User: Which surface of the target does this antibody Fv cover? The target is the acyl carrier protein AcpXL from Gammaproteobacteria.

Target sequence: MNHQDVVAKLIELVTPFAEGRALVINETTGITSELGLDSLKVMDLVVAVEDEFDISVPINALAEVRTVGDFASLIQKSAG

Starting Fv: VH: EVKLLESGPGLVQPSQTLSLTCTVSGFSLTSMGVSWVRQPPGKGLEWIAAIFYDGDKSYNSALKSRLSINRDTSKSQVFLKMNSLQTEDTAIYFCTRTRASGTLDYWGPGTMVTVSS VL: DIQMTQSPPSLSASLGDKVTITCQASQDVIIFLAWYQQKPGKAPRQLIRYIIYPSLGTPSRFSGSGSGRDFSFSISNVASEDIASYYCLQSYSGSTFGAGTKLEIK

Reply: It covers a helix bearing both acidic and hydrophobic side chains, the loop that follows, and the target's C-terminal end. All structures and binding effects here are computed predictions, with no experimental measurement behind them.

The light chain meets the helix around M43, D44, V47, E50 and D51, while the heavy chain meets D54, I55, S56 and A79. Numbering is sequential along each chain. Binder residues are marked heavy or light, and unmarked ones are the target's. Each candidate is compared with the parent sequence, meaning the best design so far.

User: How does heavy R99K/light R49N look for binding?

Reply: Poor; predicted binding deteriorates. Heavy R99 forms a salt bridge with D54 and a hydrogen bond to the I55 backbone, whereas lysine pairs with E50 and rests against S56. Light R49, a framework residue, loses its salt bridge to D51 on becoming a short, neutral asparagine. Either replacement could be responsible, and neither is kept.

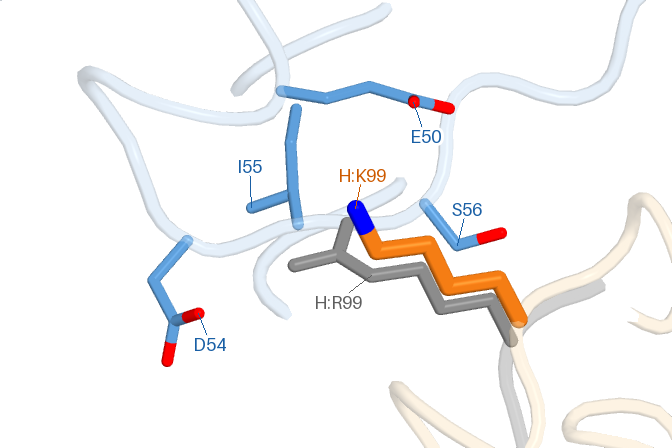
Heavy R99K is shown with the old side chain gray, the new one orange, and target E50, D54, I55 and S56 blue. These views use one predicted model apiece and draw its polar contacts as dashes; the description keeps to bonds found in a majority of the models.

User: Is the heavy S31T/Y53R variant going to bind the target worse?

Reply: No, better, by prediction. Heavy Y53 has no lasting contact, but arginine reaches the backbone of K77 and S78 with hydrogen bonds and lies against S78. Exposed carbonyls at a helix end plausibly suit its positive charge. Heavy T31 only grazes the target, where serine bonds to the A79 backbone. Their separate effects are unknown, and both join the parent sequence.

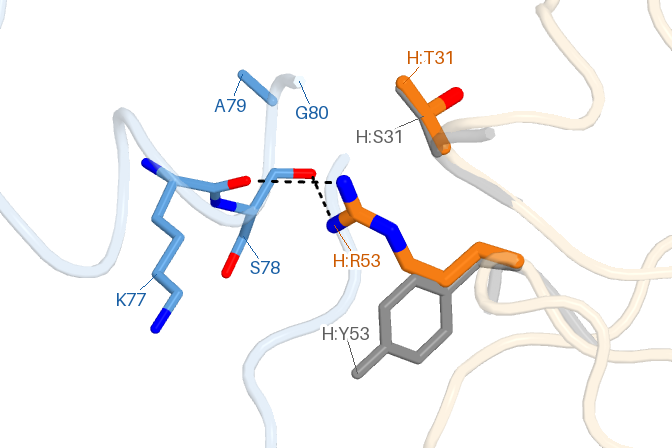
Heavy S31T/Y53R is shown beside target K77, S78, A79 and G80.

User: Quick sanity check on heavy R97S: gain, loss, or wash?

Reply: A large predicted loss. Heavy R97 forms a salt bridge with D54, and with serine the complex cannot be placed reliably. This suggests that the charge pair anchors the interface, and the arginine stays.

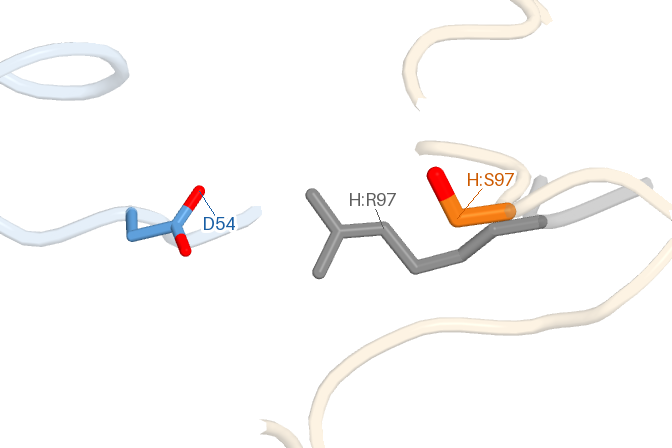
Heavy R97S is shown with target D54.

User: Is binding to the target preserved in the heavy R99G variant?

Reply: Preserved and greatly improved, in the prediction. Glycine gives up the bonds to D54 and I55 and merely brushes S56, but new packing appears nearby: heavy T31 against A79, heavy M32 against S56 and heavy A100 against P58. Removing the side chain may let the heavy loops settle closer. This becomes the parent sequence.

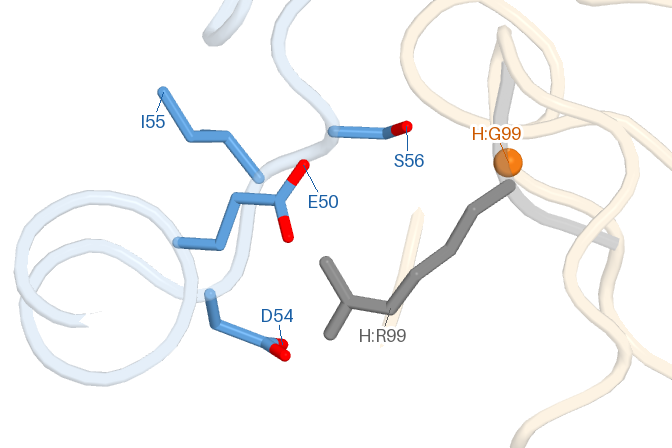
Heavy R99G is shown among target E50, D54, I55 and S56.

User: How does light L56Y look for binding?

Reply: Poor; modelled binding weakens, so leucine stays. Light L56 rests against D51, while tyrosine finds no stable contact, perhaps because its ring fits this edge of the interface less well.

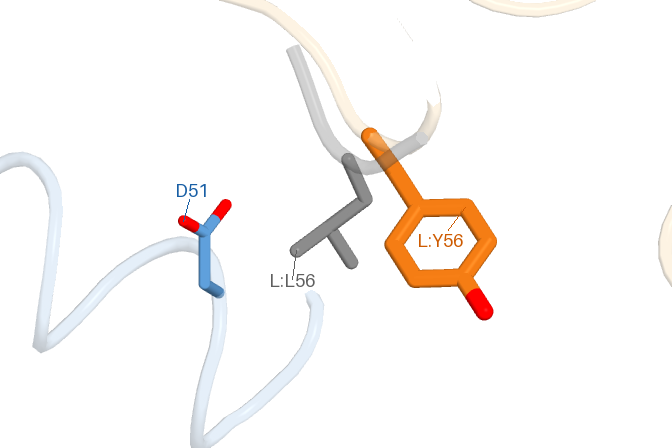
Light L56Y is shown with target D51.

User: Is the light I52R variant going to bind worse?

Reply: No, about equally, as computed. Arginine adds a salt bridge to D44 where isoleucine has no consistent contact. The cost of taking water away from both charges may cancel the benefit. It is not carried forward.

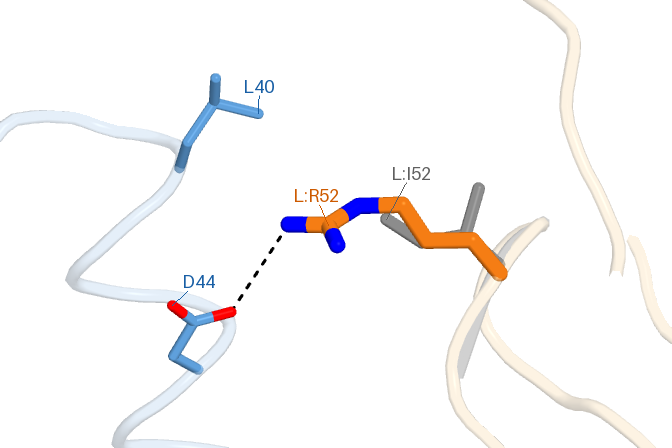
Light I52R is shown near target L40 and D44.

User: Quick check on heavy G99Q/light F32R: gain, loss, or wash?

Reply: Loss, and a large one by prediction. Glutamine presses against S56, which glycine only skims, and light R32 retains little of the phenylalanine's contact with I59. Heavy R53 also loses its hold on K77 and S78. Both added bulk and lost hydrophobic packing could contribute, and the pair is dropped.

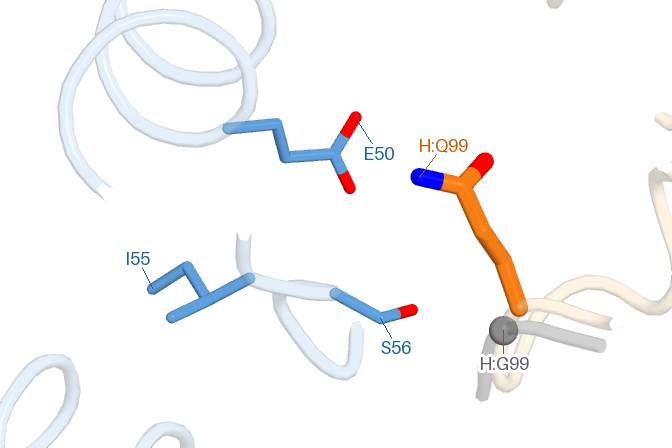
Heavy G99Q is shown with target E50, I55 and S56.

User: Is binding preserved in the heavy R53Y/R97Y variant?

Reply: No, it's predicted to be sharply reduced. Heavy Y53 loses the backbone bonds to K77 and S78, and heavy Y97 exchanges the D54 salt bridge for faint contact with I55 and S56. A new hydrogen bond from heavy Y106 to D54 apparently cannot compensate. Both arginines stay.

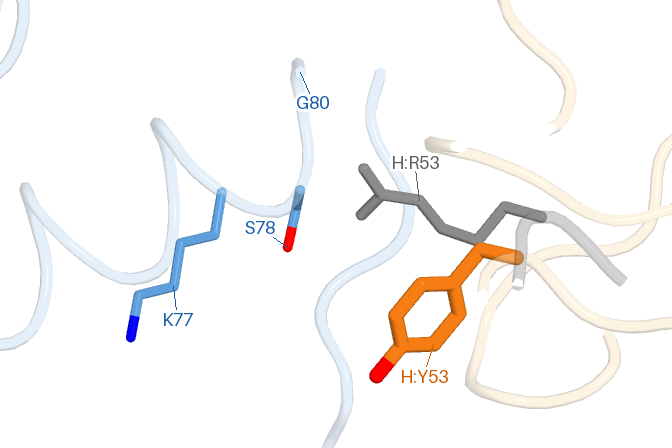
Heavy R53Y is shown beside target K77, S78 and G80.

User: How does heavy G99W look?

Reply: Very poor; computed binding deteriorates greatly. Tryptophan lies against E50, I55 and S56, far more contact than glycine makes. Yet heavy T31 loses its packing with A79, heavy A100 with P58, and light Y50 with I59. Bulk here seems to prop the surfaces apart, which also fits the arginine and glutamine results. Glycine stays.

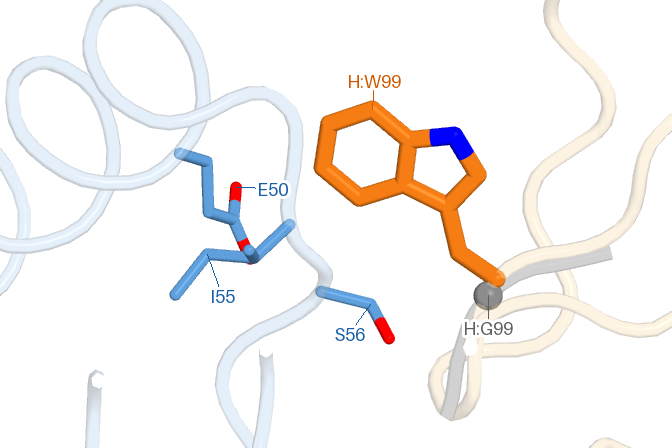
Heavy G99W is shown among target E50, I55 and S56.

User: Is heavy R97Y/light F32L going to bind worse?

Reply: Yes, far worse by prediction, so it is set aside. The replacements remove the charge that pairs with D54 and the ring that covers I59, and no dependable pose emerges. Losing heavy R97 may be enough, leaving the leucine's effect unknown.

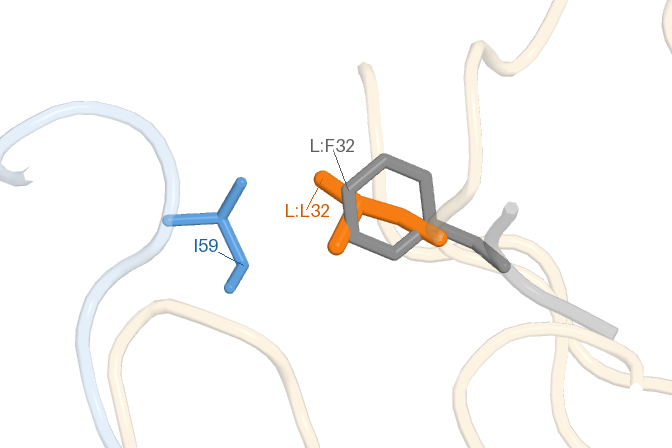
Light F32L is shown with target I59.

User: Heavy R97S/light Y50L: gain, loss, or wash?

Reply: A large computed loss, and neither is kept. In the parent sequence, light Y50 spreads over M43, V47, E50 and I59 and hydrogen-bonds to E50. Leucine lacks the ring and hydroxyl, but the candidate's placement is uncertain, and heavy R97S is already very damaging alone.

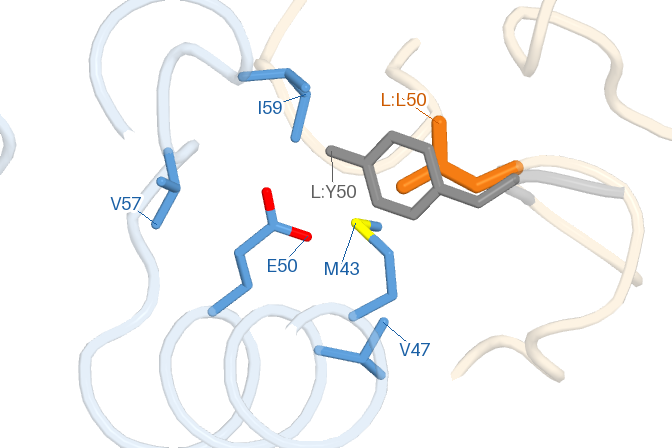
Light Y50L is overlaid on the parent sequence's pose, with target M43, V47, E50 and I59.

User: Is binding preserved with heavy T31D/light Y53R?

Reply: No, it's expected to fall steeply. Light Y53 lies across M43, D44 and V47 and hydrogen-bonds to both the side chain and backbone of D44. The candidate docks differently, with light R53 pairing with E12 and E52 beside the like-charged K9. Heavy D31 loses the threonine's contact with A79. The new salt bridges belong to another binding mode, and the parent sequence stands.

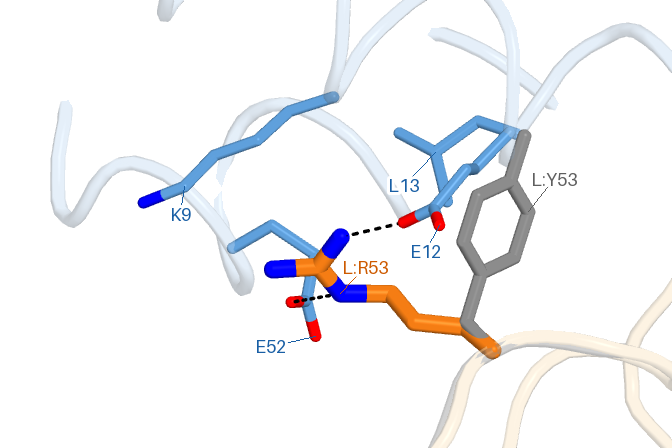
Light Y53R is shown with the old binder overlaid on the new pose, near target K9, E12, L13 and E52.

User: How does heavy S101F/light Y53L look for binding?

Reply: Very poor; predicted binding drops sharply. Heavy S101 just skims S56, V57 and I59, so phenylalanine may lack room, while leucine cannot reproduce the tyrosine's hydrogen bonds to D44. Without a trustworthy pose, both explanations are tentative. Neither replacement is kept.

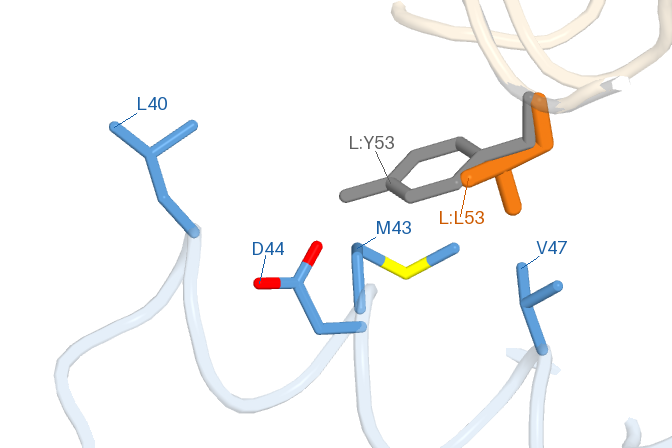
Light Y53L is overlaid on the parent sequence's pose, with target L40, M43, D44 and V47.

User: Is heavy A100L/light Y50I going to bind worse?

Reply: Yes, much worse in the prediction, and it is dropped. Heavy A100 bonds to S56 through its backbone and sits against P58, where leucine might crowd the loop. Isoleucine removes the light Y50 ring and its bond to E50. The modelled arrangement is too uncertain to separate these effects.

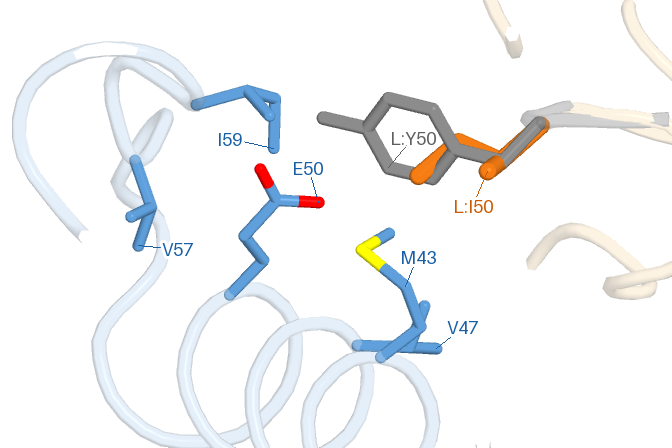
Light Y50I is overlaid on the parent sequence's pose, with target M43, V47, E50 and I59.

User: Quick sanity check on heavy M32F/A100S: gain, loss, or wash?

Reply: A predicted gain. Heavy F32 keeps the methionine's contacts with I55 and S56 and extends to D54. Heavy S100 retains the alanine's backbone bond and P58 contact, adding hydrogen bonds to S56 and the V57 backbone. Heavy T31 loses its packing against A79. Both replacements plausibly improve the fit along the target's loop, though neither is tested alone. They enter the parent sequence together.

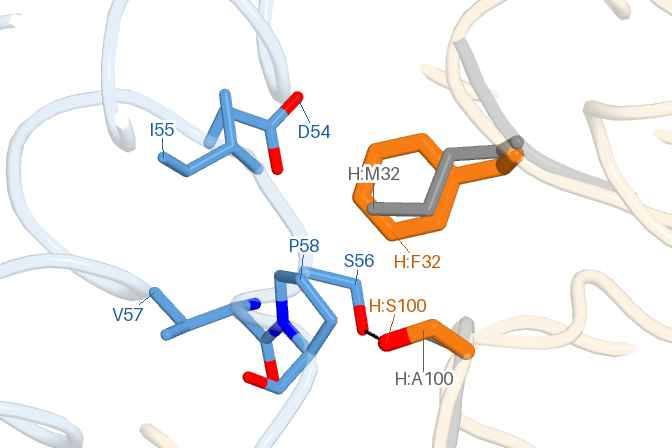
Heavy M32F/A100S is shown along target D54, I55, S56, V57 and P58.

User: Is binding preserved in heavy F32W/light Y53L?

Reply: No, modelled binding is greatly reduced. The Fv changes pose: heavy W32 leaves I55 and S56, contacting D51 and hydrogen-bonding to D54, while light L53 lands on E12, away from the tyrosine's site around D44. Losing that anchor may allow the shift, though the larger tryptophan could contribute. The parent sequence stands.

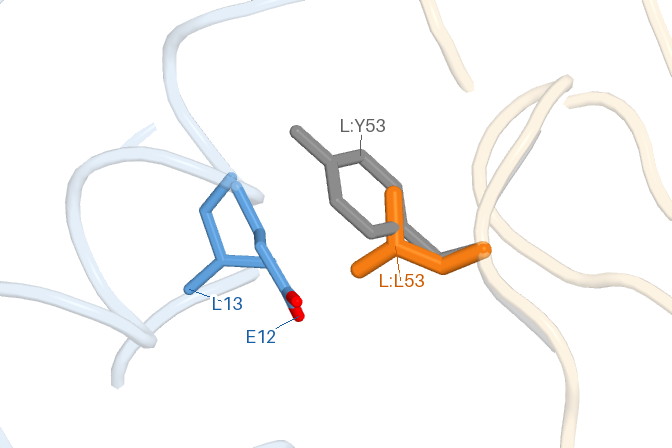
Light Y53L is shown with the old binder overlaid on the new pose, near target E12 and L13.

User: How does heavy R97Y/light Y50D look?

Reply: Very poor; expected binding deteriorates severely, and neither is kept. No reliable complex emerges. The charge partner for D54 is gone, and aspartate replaces a well-packed ring beside E50, where it would probably be repelled.

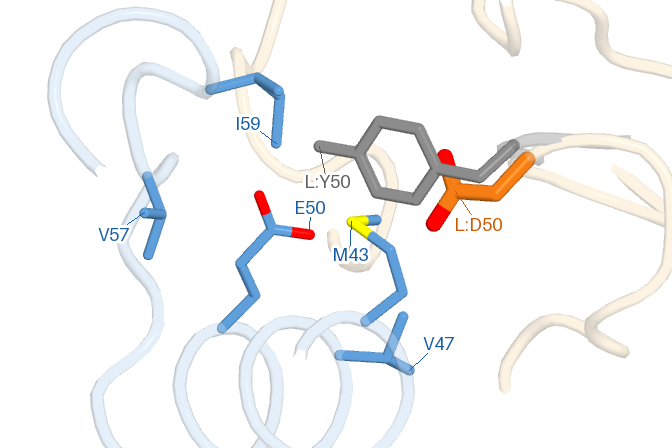
Light Y50D is overlaid on the parent sequence's pose, with target M43, V47, E50 and I59.

User: Is heavy F32Y/light Y53M going to bind worse?

Reply: Yes, far worse, as computed. In an altered pose, heavy Y32 only brushes D54, giving up the phenylalanine's packing along the loop, and light M53 leaves the D44 region for E12 and L13. Hydrophobicity alone may not substitute for light Y53, although the other replacement clouds that inference. Both are dropped.

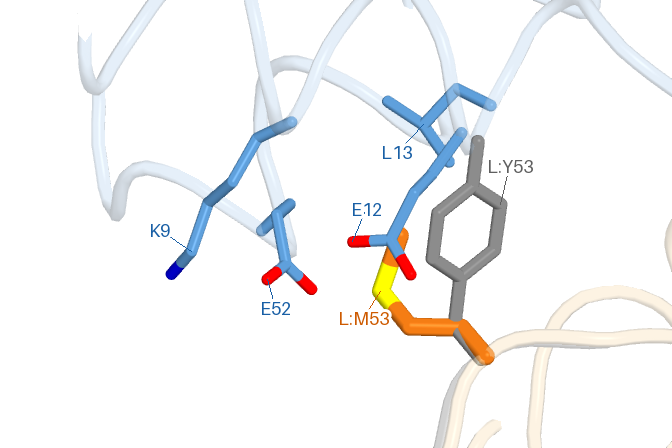
Light Y53M is shown with the old binder overlaid on the new pose, near target K9, E12, L13 and E52.

User: Which design comes out best overall?

Reply: The one carrying heavy S31T/M32F/Y53R/R99G/A100S, with the light chain unchanged. It is predicted to bind far better than the start, through a confidently modelled interface.

Final sequence: VH: EVKLLESGPGLVQPSQTLSLTCTVSGFSLTTFGVSWVRQPPGKGLEWIAAIFRDGDKSYNSALKSRLSINRDTSKSQVFLKMNSLQTEDTAIYFCTRTGSSGTLDYWGPGTMVTVSS VL: DIQMTQSPPSLSASLGDKVTITCQASQDVIIFLAWYQQKPGKAPRQLIRYIIYPSLGTPSRFSGSGSGRDFSFSISNVASEDIASYYCLQSYSGSTFGAGTKLEIK

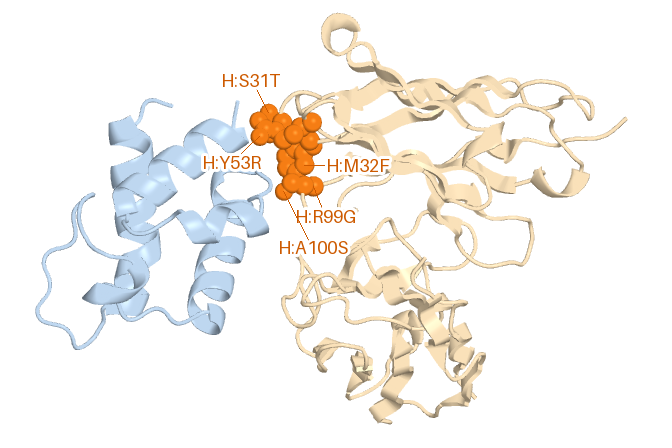
The whole final complex is shown with the target pale blue, the binder pale orange, and side chains that differ from the start as orange spheres.

User: What does this target want from a binder?

Reply: Most clearly, the predictions favor arginine at heavy 97 to pair with D54, and glycine at heavy 99, apparently to let its neighbors pack. From paired replacements, they also favor heavy F32 against the loop, a small hydrogen-bonding serine at heavy 100, and heavy R53 reaching the K77 and S78 backbone.

On the light chain, they favor keeping light Y50 and light Y53, whose rings cover M43 and V47 while hydrogen-bonding to E50 and D44 respectively, though neither is replaced alone. Light F32 on I59, light L56 on D51, and light R49 pairing with E50 and D51 extend that surface.

They argue against bulk at heavy 99, removing the heavy 97 charge, or giving up those tyrosines. An extra salt bridge to this acidic surface does not by itself promise better predicted binding.